User: The target is an anti-sigma factor antagonist.

Target sequence: MFEVAVVDTGETVLLRVCGELDICTAAQLDQVLAPLLSRPCELDLGEVSFTDSTGVNLLIRLQRRAASQGGTLRLVAVTRPVLRVLEITGTAGVLLLGPEPPSTRPGADPV

Starting binder: QYPDPEAWFSGEEKEILKKLLKKHRPELKRFNADPKLDTEDLFNFLRKNEPGLSEDFSRRAAYFFNPGPEFNQ

Backbone model:
């Protein structure tokens, strides 16, 4: 099950994502985030157990779009499986750059 | 610029990727999580468990599901 919950505090927008971020689900996240990218957004991937190349590409594109619109997109939590993918693709430095590093969680049960 | 991995596949091939993802989700999650498993291991998994797929498609699919350093090129 893929879900995106939005919590707007007035100062920032927190997005909590559950499930898998992949070719089947990336468009849903894009649709939710697209109207918010001018604001300071925090993306919580602490319940995301899997990502593929589409998911990684989407995160990069969203972060670039946020910067172009005067907003930010900061990853506040990732799981170890997702962190590993970001590291081996060479995208972790770009996606995780910020004043506070994200918390790292063990992720969903790997089996 | 980062590549657009969806451009590596036709629309028909993307539907096959979605089916593979749904069918093999536990194994694909394991390939994400286990640092001892690499793209070649995933390619061999597909060759064994999806023999009807071409070798070329299976190799592109393996890189798609378990991307490596080449993604940043």
């Amino acid at each position: 099950m893929f879900e995106v919950a939005v919590v707007d505090t007035g100062e920032t927008v927190l997005l909590r994502v559950c499930g898998e971020l992949d070719i089947c689900t990336a468009a849903q996240l894009d649709q939710v985030l697209a109207p918010l990218l001018s604001r300071p957004c925090e993306l919580d991937l602490g319940e995301v157990s899997f990502t593929d190349s589409t998911g990684v590409n989407l995160l990069i594109r969203l972060q670039r779009r946020a910067a172009s619109q005067g907003g930010t997109l900061r990853l506040v939590a990732v799981t170890r499986p997702v962190l590993r993918v970001l590291e081996i693709t060479g995208t972790a430095g770009v996606l995780l750059l910020g004043p506070e590093p994200p918390s790292t969680r063990p992720g969903a049960d790997p089996v | 610029q980062y590549p657009d991995p969806e451009a590596w596949f036709s629309g028909e091939e993307k539907e096959i990727l979605k089916k593979l993802l749904k069918k093999h989700r536990p194994e694909l999650k394991r390939f994400n999580a286990d640092p001892k498993l690499d793209t070649e291991d995933l390619f061999n998994f597909l060759r064994k468990n999806e023999p009807g797929l071409s070798e070329d498609f299976s190799r592109r699919a393996a890189y798609f599901f378990n991307p490596g350093p080449e993604f940043n090129q």

All structures and binding effects here come from computation rather than experiment.

The first trial changes binder Leu17 to Glu and Leu21 to Trp, both in helix 1. Leu17 grazes target Ile23, while Leu21 rests against target Asp22, Cys24 and Phe50. What happens?

Advisor: Predicted affinity decreases sharply, and the binder cannot be placed reliably. Added charge or bulk may disrupt the fit, though neither mutation is isolated. The starting binder remains the template.

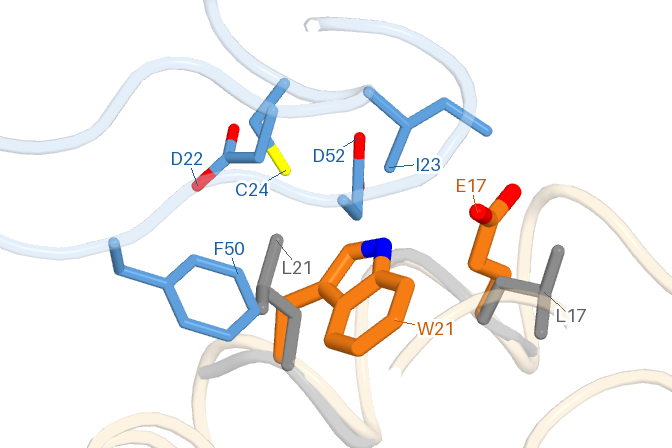
Leu17 to Glu and Leu21 to Trp are overlaid on the template's pose near target Asp22, Ile23, Cys24 and Phe50, with old side chains gray, new ones orange and target residues blue. Throughout, dashed lines are the polar contacts of just the one model drawn; the text follows the consensus of the predictions, so the two can differ.

User: Binder Leu28, also in helix 1, touches target Phe50. What about Leu28 to Phe?

Advisor: Predicted affinity holds steady, so the template stays. The ring also meets Phe50, apparently doing the same hydrophobic job.

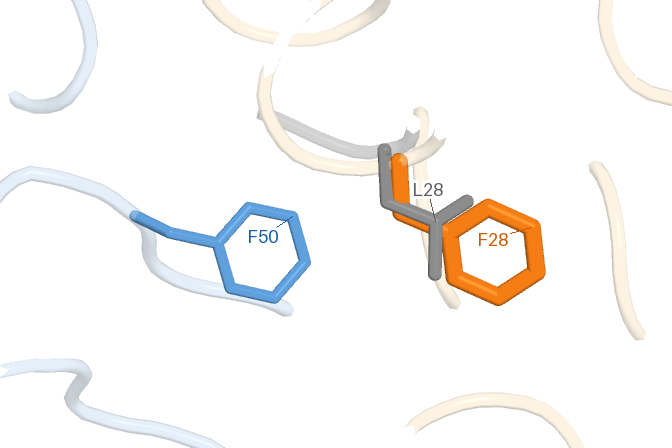
Leu28 to Phe is shown beside target Phe50.

User: Next are Leu37 to Gln, in a loop, and Tyr63 to Leu, in helix 3. Leu37's backbone hydrogen-bonds to target Arg84, and Tyr63 brushes target Ser53.

Advisor: Predicted affinity is essentially unchanged, and neither is kept. Gln37 retains the bond, which needs no particular side chain. Leu63's backbone bonds to Ser53, while binder Phe71 loses target Thr91.

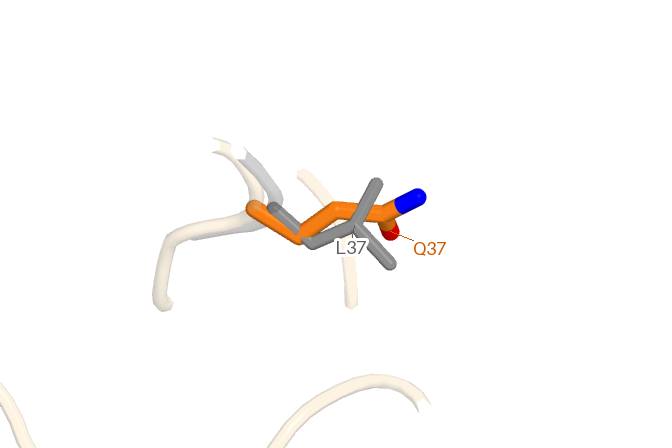
Leu37 to Gln is shown with no target residue close enough to draw.

User: Binder Phe65, in helix 3, only skims target Phe50, Thr51 and Asp52. What does Phe65 to Gln do?

Advisor: It causes a large decrease in predicted affinity and is dropped. Gln skims the same residues, so contacts do not explain this. The ring may support the binder's own fold.

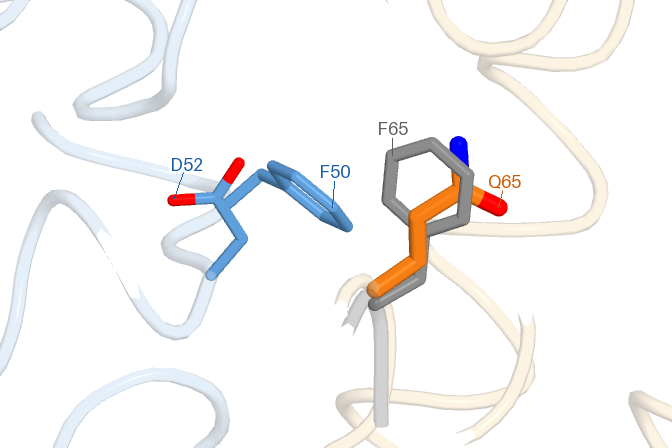
Phe65 to Gln appears near target Phe50 and Asp52.

User: And Asn32 to Tyr? This helix 1 residue touches target Phe50 and Val85, hydrogen-bonds to target Thr51's backbone, and bonds through its own backbone to target Arg84.

Advisor: Predicted affinity decreases, so Asn stays. Tyr keeps those bonds and reaches target Pro81 and Val82, but binder Leu28, Lys29 and Ala33 lose contacts. The ring may push its neighbors away.

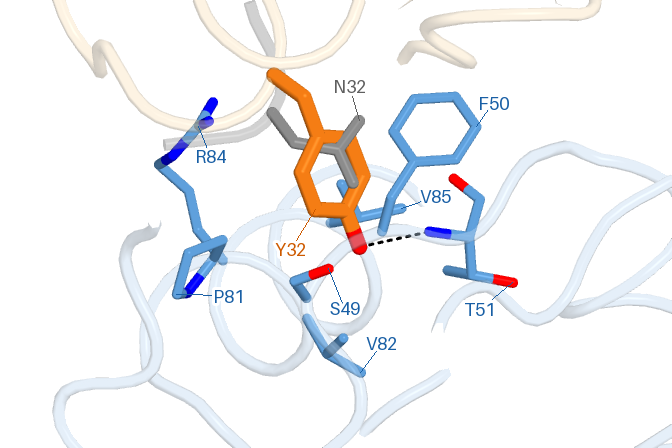
Asn32 to Tyr appears among target Phe50, Thr51, Pro81, Val82 and Val85.

User: What about Lys29 to Glu with Phe71 to Met? In helix 1, Lys29 forms a salt bridge with target Glu20 and contacts target Ser49 and Phe50. Loop residue Phe71 lies against target Ser53, Val56, Asn57, Thr89 and Thr91.

Advisor: The pair decreases predicted affinity and is discarded. Glu29 loses the salt bridge, and Met71 merely grazes Ser53. Charge repulsion and lost packing could each contribute.

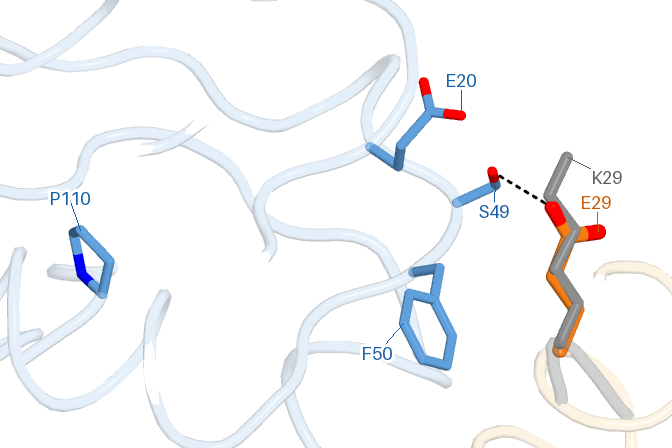
Lys29 to Glu is shown with target Glu20, Ser49 and Phe50.

User: Back at binder Asn32, beside target Phe50, Thr51, Arg84 and Val85, how does Asn32 to Gln fare?

Advisor: Predicted affinity increases, and Gln32 enters the template. It preserves the hydrogen bonds and adds target Pro81. A slightly longer amide seems to provide reach without tyrosine's crowding.

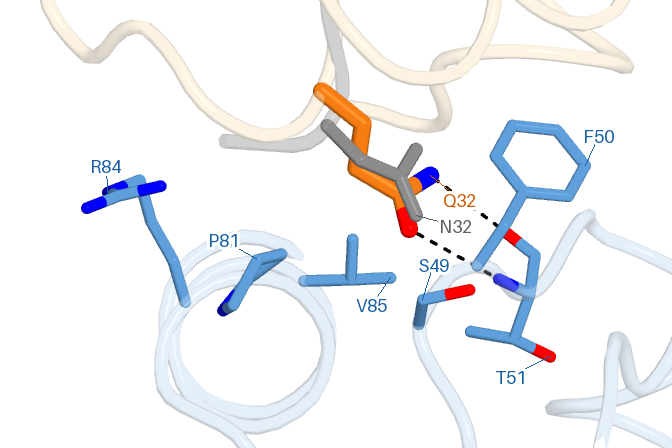
Asn32 to Gln appears among target Phe50, Thr51, Pro81, Arg84 and Val85.

User: In the binder's opening loop, Pro3's backbone bonds to target Asn57, and Pro5 touches target Ser53 and Asn57. What follows from Pro3 to Ile with Pro5 to Leu?

Advisor: Together they increase predicted affinity, and both join the template. Ile3 only brushes Asn57 and Leu5 keeps just Ser53, so the contacts offer no explanation. Removing the prolines might let the loop settle more comfortably.

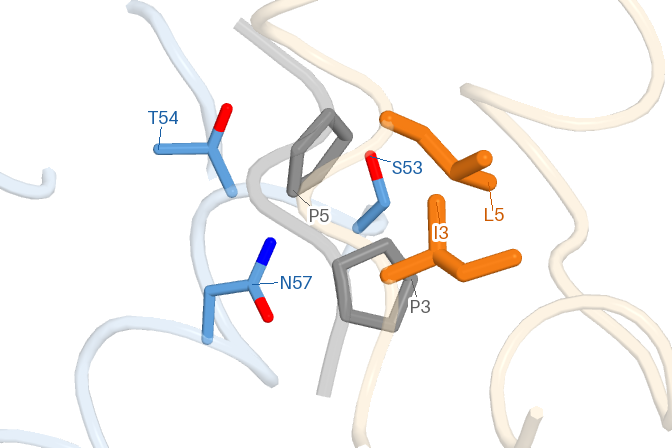
Pro3 to Ile and Pro5 to Leu appear near target Ser53, Thr54 and Asn57.

User: Now take Lys14 to Arg with Phe64 to Trp. Lys14, in helix 1, touches target Ile23. Phe64, in helix 3, contacts target Ile23, Asp52, Ser53 and Thr54, bonding backbone to backbone with Ser53.

Advisor: Predicted affinity decreases, and the template stands. Arg14 scarcely reaches Ile23. Trp64 bonds to Ser53 and Thr54 but loses Ile23 and Asp52, while binder Glu6 loses its bond to target Thr54. The larger ring may fit poorly, though Arg14 could share the blame.

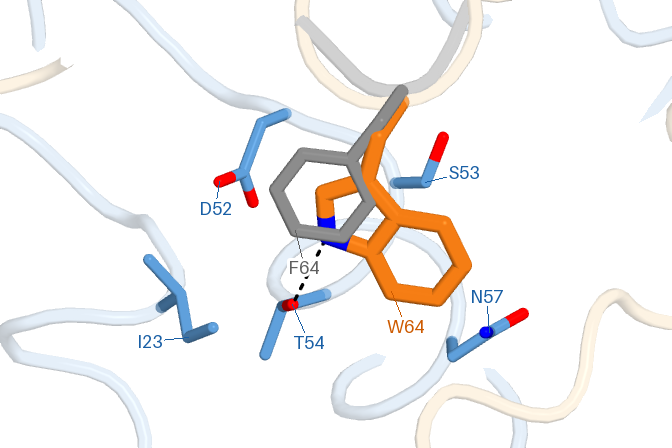
Phe64 to Trp is shown with target Ile23, Asp52, Ser53 and Thr54.

User: Asn72, in the binder's tail, lightly touches target Thr89 and Gly90. Does Asn72 to Thr matter?

Advisor: Predicted affinity stays level, so Asn remains. Thr settles against Gly90, probably too peripheral a contact to count.

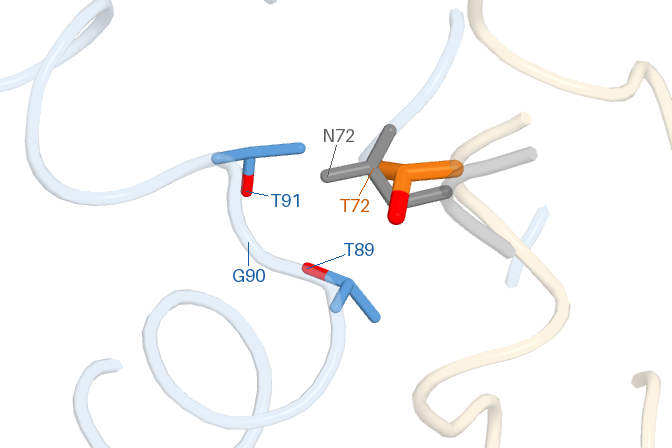
Asn72 to Thr appears beside target Thr89, Gly90 and Thr91.

User: Binder loop residue Asn66 has no lasting target contact. What about Asn66 to Phe?

Advisor: Predicted affinity increases, and the template takes Phe66. The ring lies against target Arg84, Val85 and Ile88, plausibly covering exposed hydrophobic surface. The backbones of binder Asp34 and Leu37 also gain bonds to Arg84, although binder Gln32 loses target Pro81.

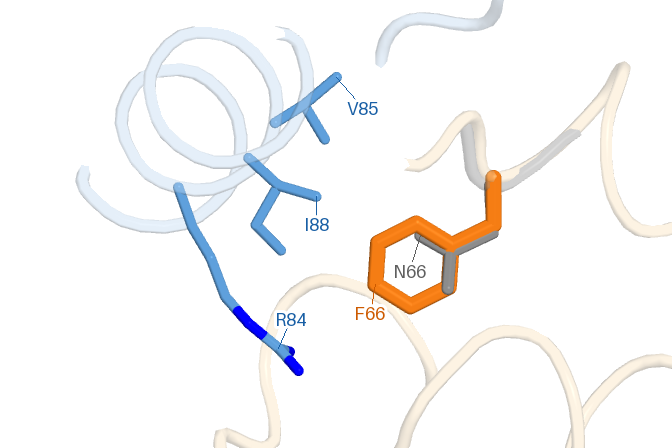
Asn66 to Phe is shown with target Arg84, Val85 and Ile88.

User: Binder Leu28 still touches target Phe50. How does Leu28 to Tyr compare?

Advisor: There is no real change in predicted affinity, and Leu stays. Tyr keeps that contact, as Phe does, suggesting that several large side chains serve equally well.

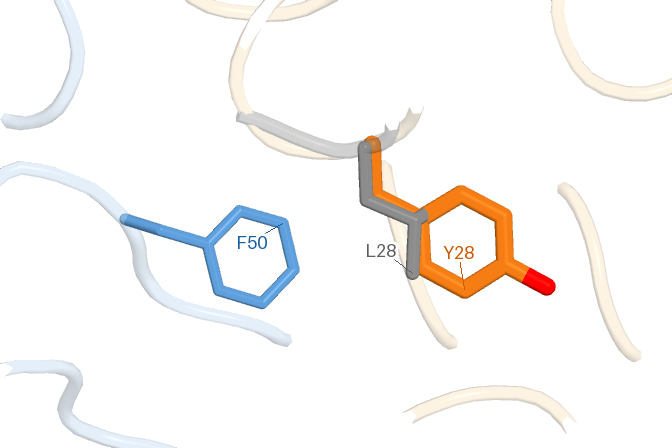
Leu28 to Tyr appears beside target Phe50.

User: What of Leu21 to Arg, where the binder's leucine meets target Asp22, Cys24 and Phe50?

Advisor: Predicted affinity decreases steeply, so Leu is retained. Arg keeps those contacts and forms salt bridges with target Glu20 and Asp22, but binder Arg25 loses its bridge to Asp22. Burying a charge and competing with Arg25 probably cost more than the new bridges return.

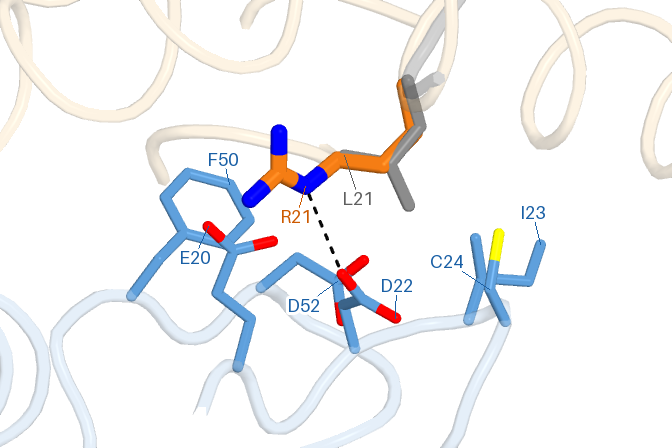
Leu21 to Arg appears among target Glu20, Asp22, Cys24 and Phe50.

User: Consider the loop mutations Glu6 to Asn and Phe71 to Trp. Glu6 touches target Ile23 and hydrogen-bonds to target Thr54. Phe71 now covers target Val56, Asn57, Ile60, Thr89 and Thr91.

Advisor: A large decrease in predicted affinity rules the pair out. Asn6 has no stable contact, and Trp71 meets target Ser53 but loses Asn57, Ile60 and Thr91. Asn may be too short and Trp too bulky, but their effects cannot be separated.

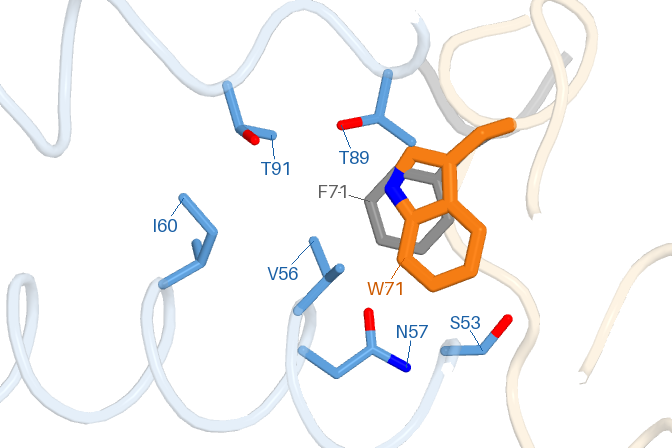
Phe71 to Trp is shown with target Ser53, Val56, Asn57, Ile60, Thr89 and Thr91.

User: And Phe65 to Arg, at the binder position that skims target Phe50, Thr51 and Asp52?

Advisor: Predicted affinity decreases greatly, and Phe stays. No dependable binding arrangement emerges. As with Gln, a polar replacement may undermine the binder's internal packing.

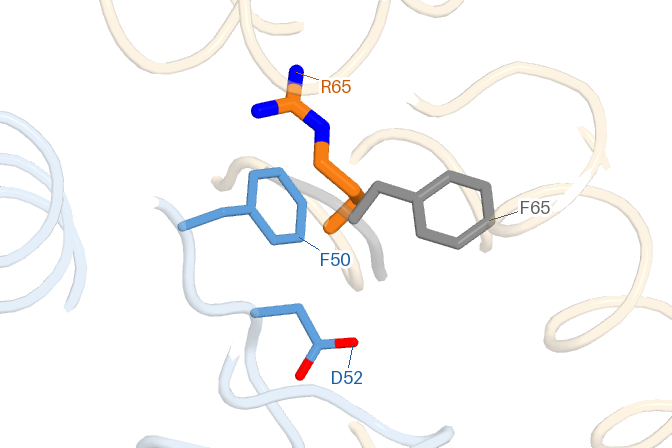
Phe65 to Arg appears near target Phe50 and Asp52.

User: Binder Leu37 bonds through its backbone to target Arg84. What does Leu37 to Tyr give?

Advisor: Predicted affinity is about the same, leaving the template unchanged. The bond persists, as with Gln, so the side chain seems to matter little.

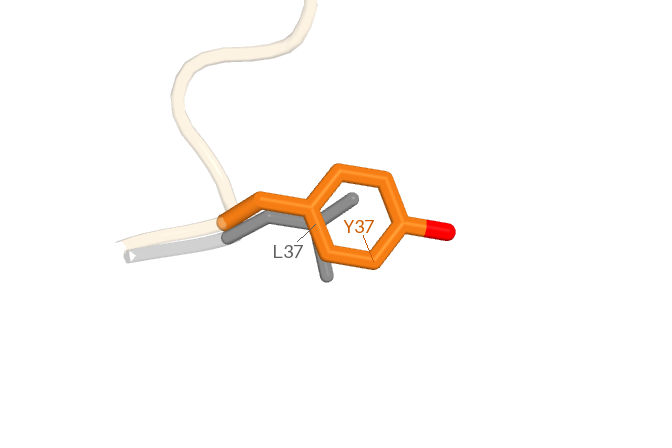
Leu37 to Tyr is shown with no target residue within drawing range.

User: Which design is best overall, and what does this target want?

Advisor: The best carries Pro3 to Ile, Pro5 to Leu, Asn32 to Gln and Asn66 to Phe. Its predicted affinity is far above the starting binder's, and its interface is modelled with confidence.

Final binder: QYIDLEAWFSGEEKEILKKLLKKHRPELKRFQADPKLDTEDLFNFLRKNEPGLSEDFSRRAAYFFFPGPEFNQ

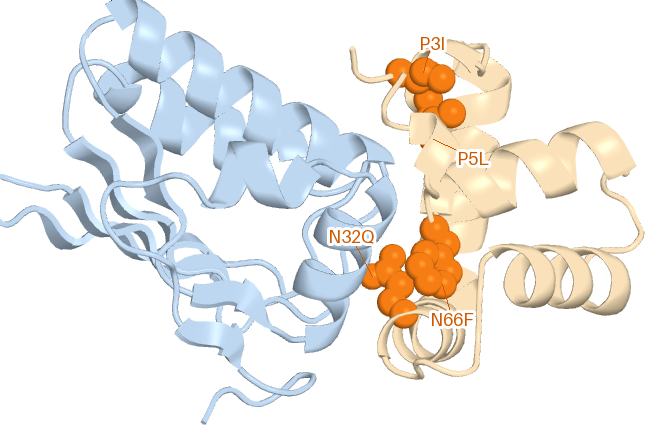
The final complex shows the target in pale blue and the binder in pale orange, with mutated side chains as orange spheres.

The predictions favor hydrophobic side chains of fitting size: binder Leu21 against target Cys24 and Phe50, Phe64 against target Ile23 and Ser53, Phe66 against target Val85 and Ile88, and Phe71 against target Val56 and Ile60. Among polar contacts, they favor binder Arg25 and Lys29 facing the target's acidic Glu20 and Asp22 patch, Gln32 bonding to target Thr51's backbone, and Glu6 reaching target Thr54. They also prefer Ile3 and Leu5 together over prolines. The support for positions 6, 29, 64 and 71 comes from contacts and paired mutations, and for Arg25 from contacts alone.

Binder positions 28, 37 and 72 tolerate the replacements tried. The predictions argue against arginine at 21, tyrosine at 32 and, less certainly, tryptophan at 21, 64 or 71. They also disfavor polar replacements for Phe65, however little it touches the target.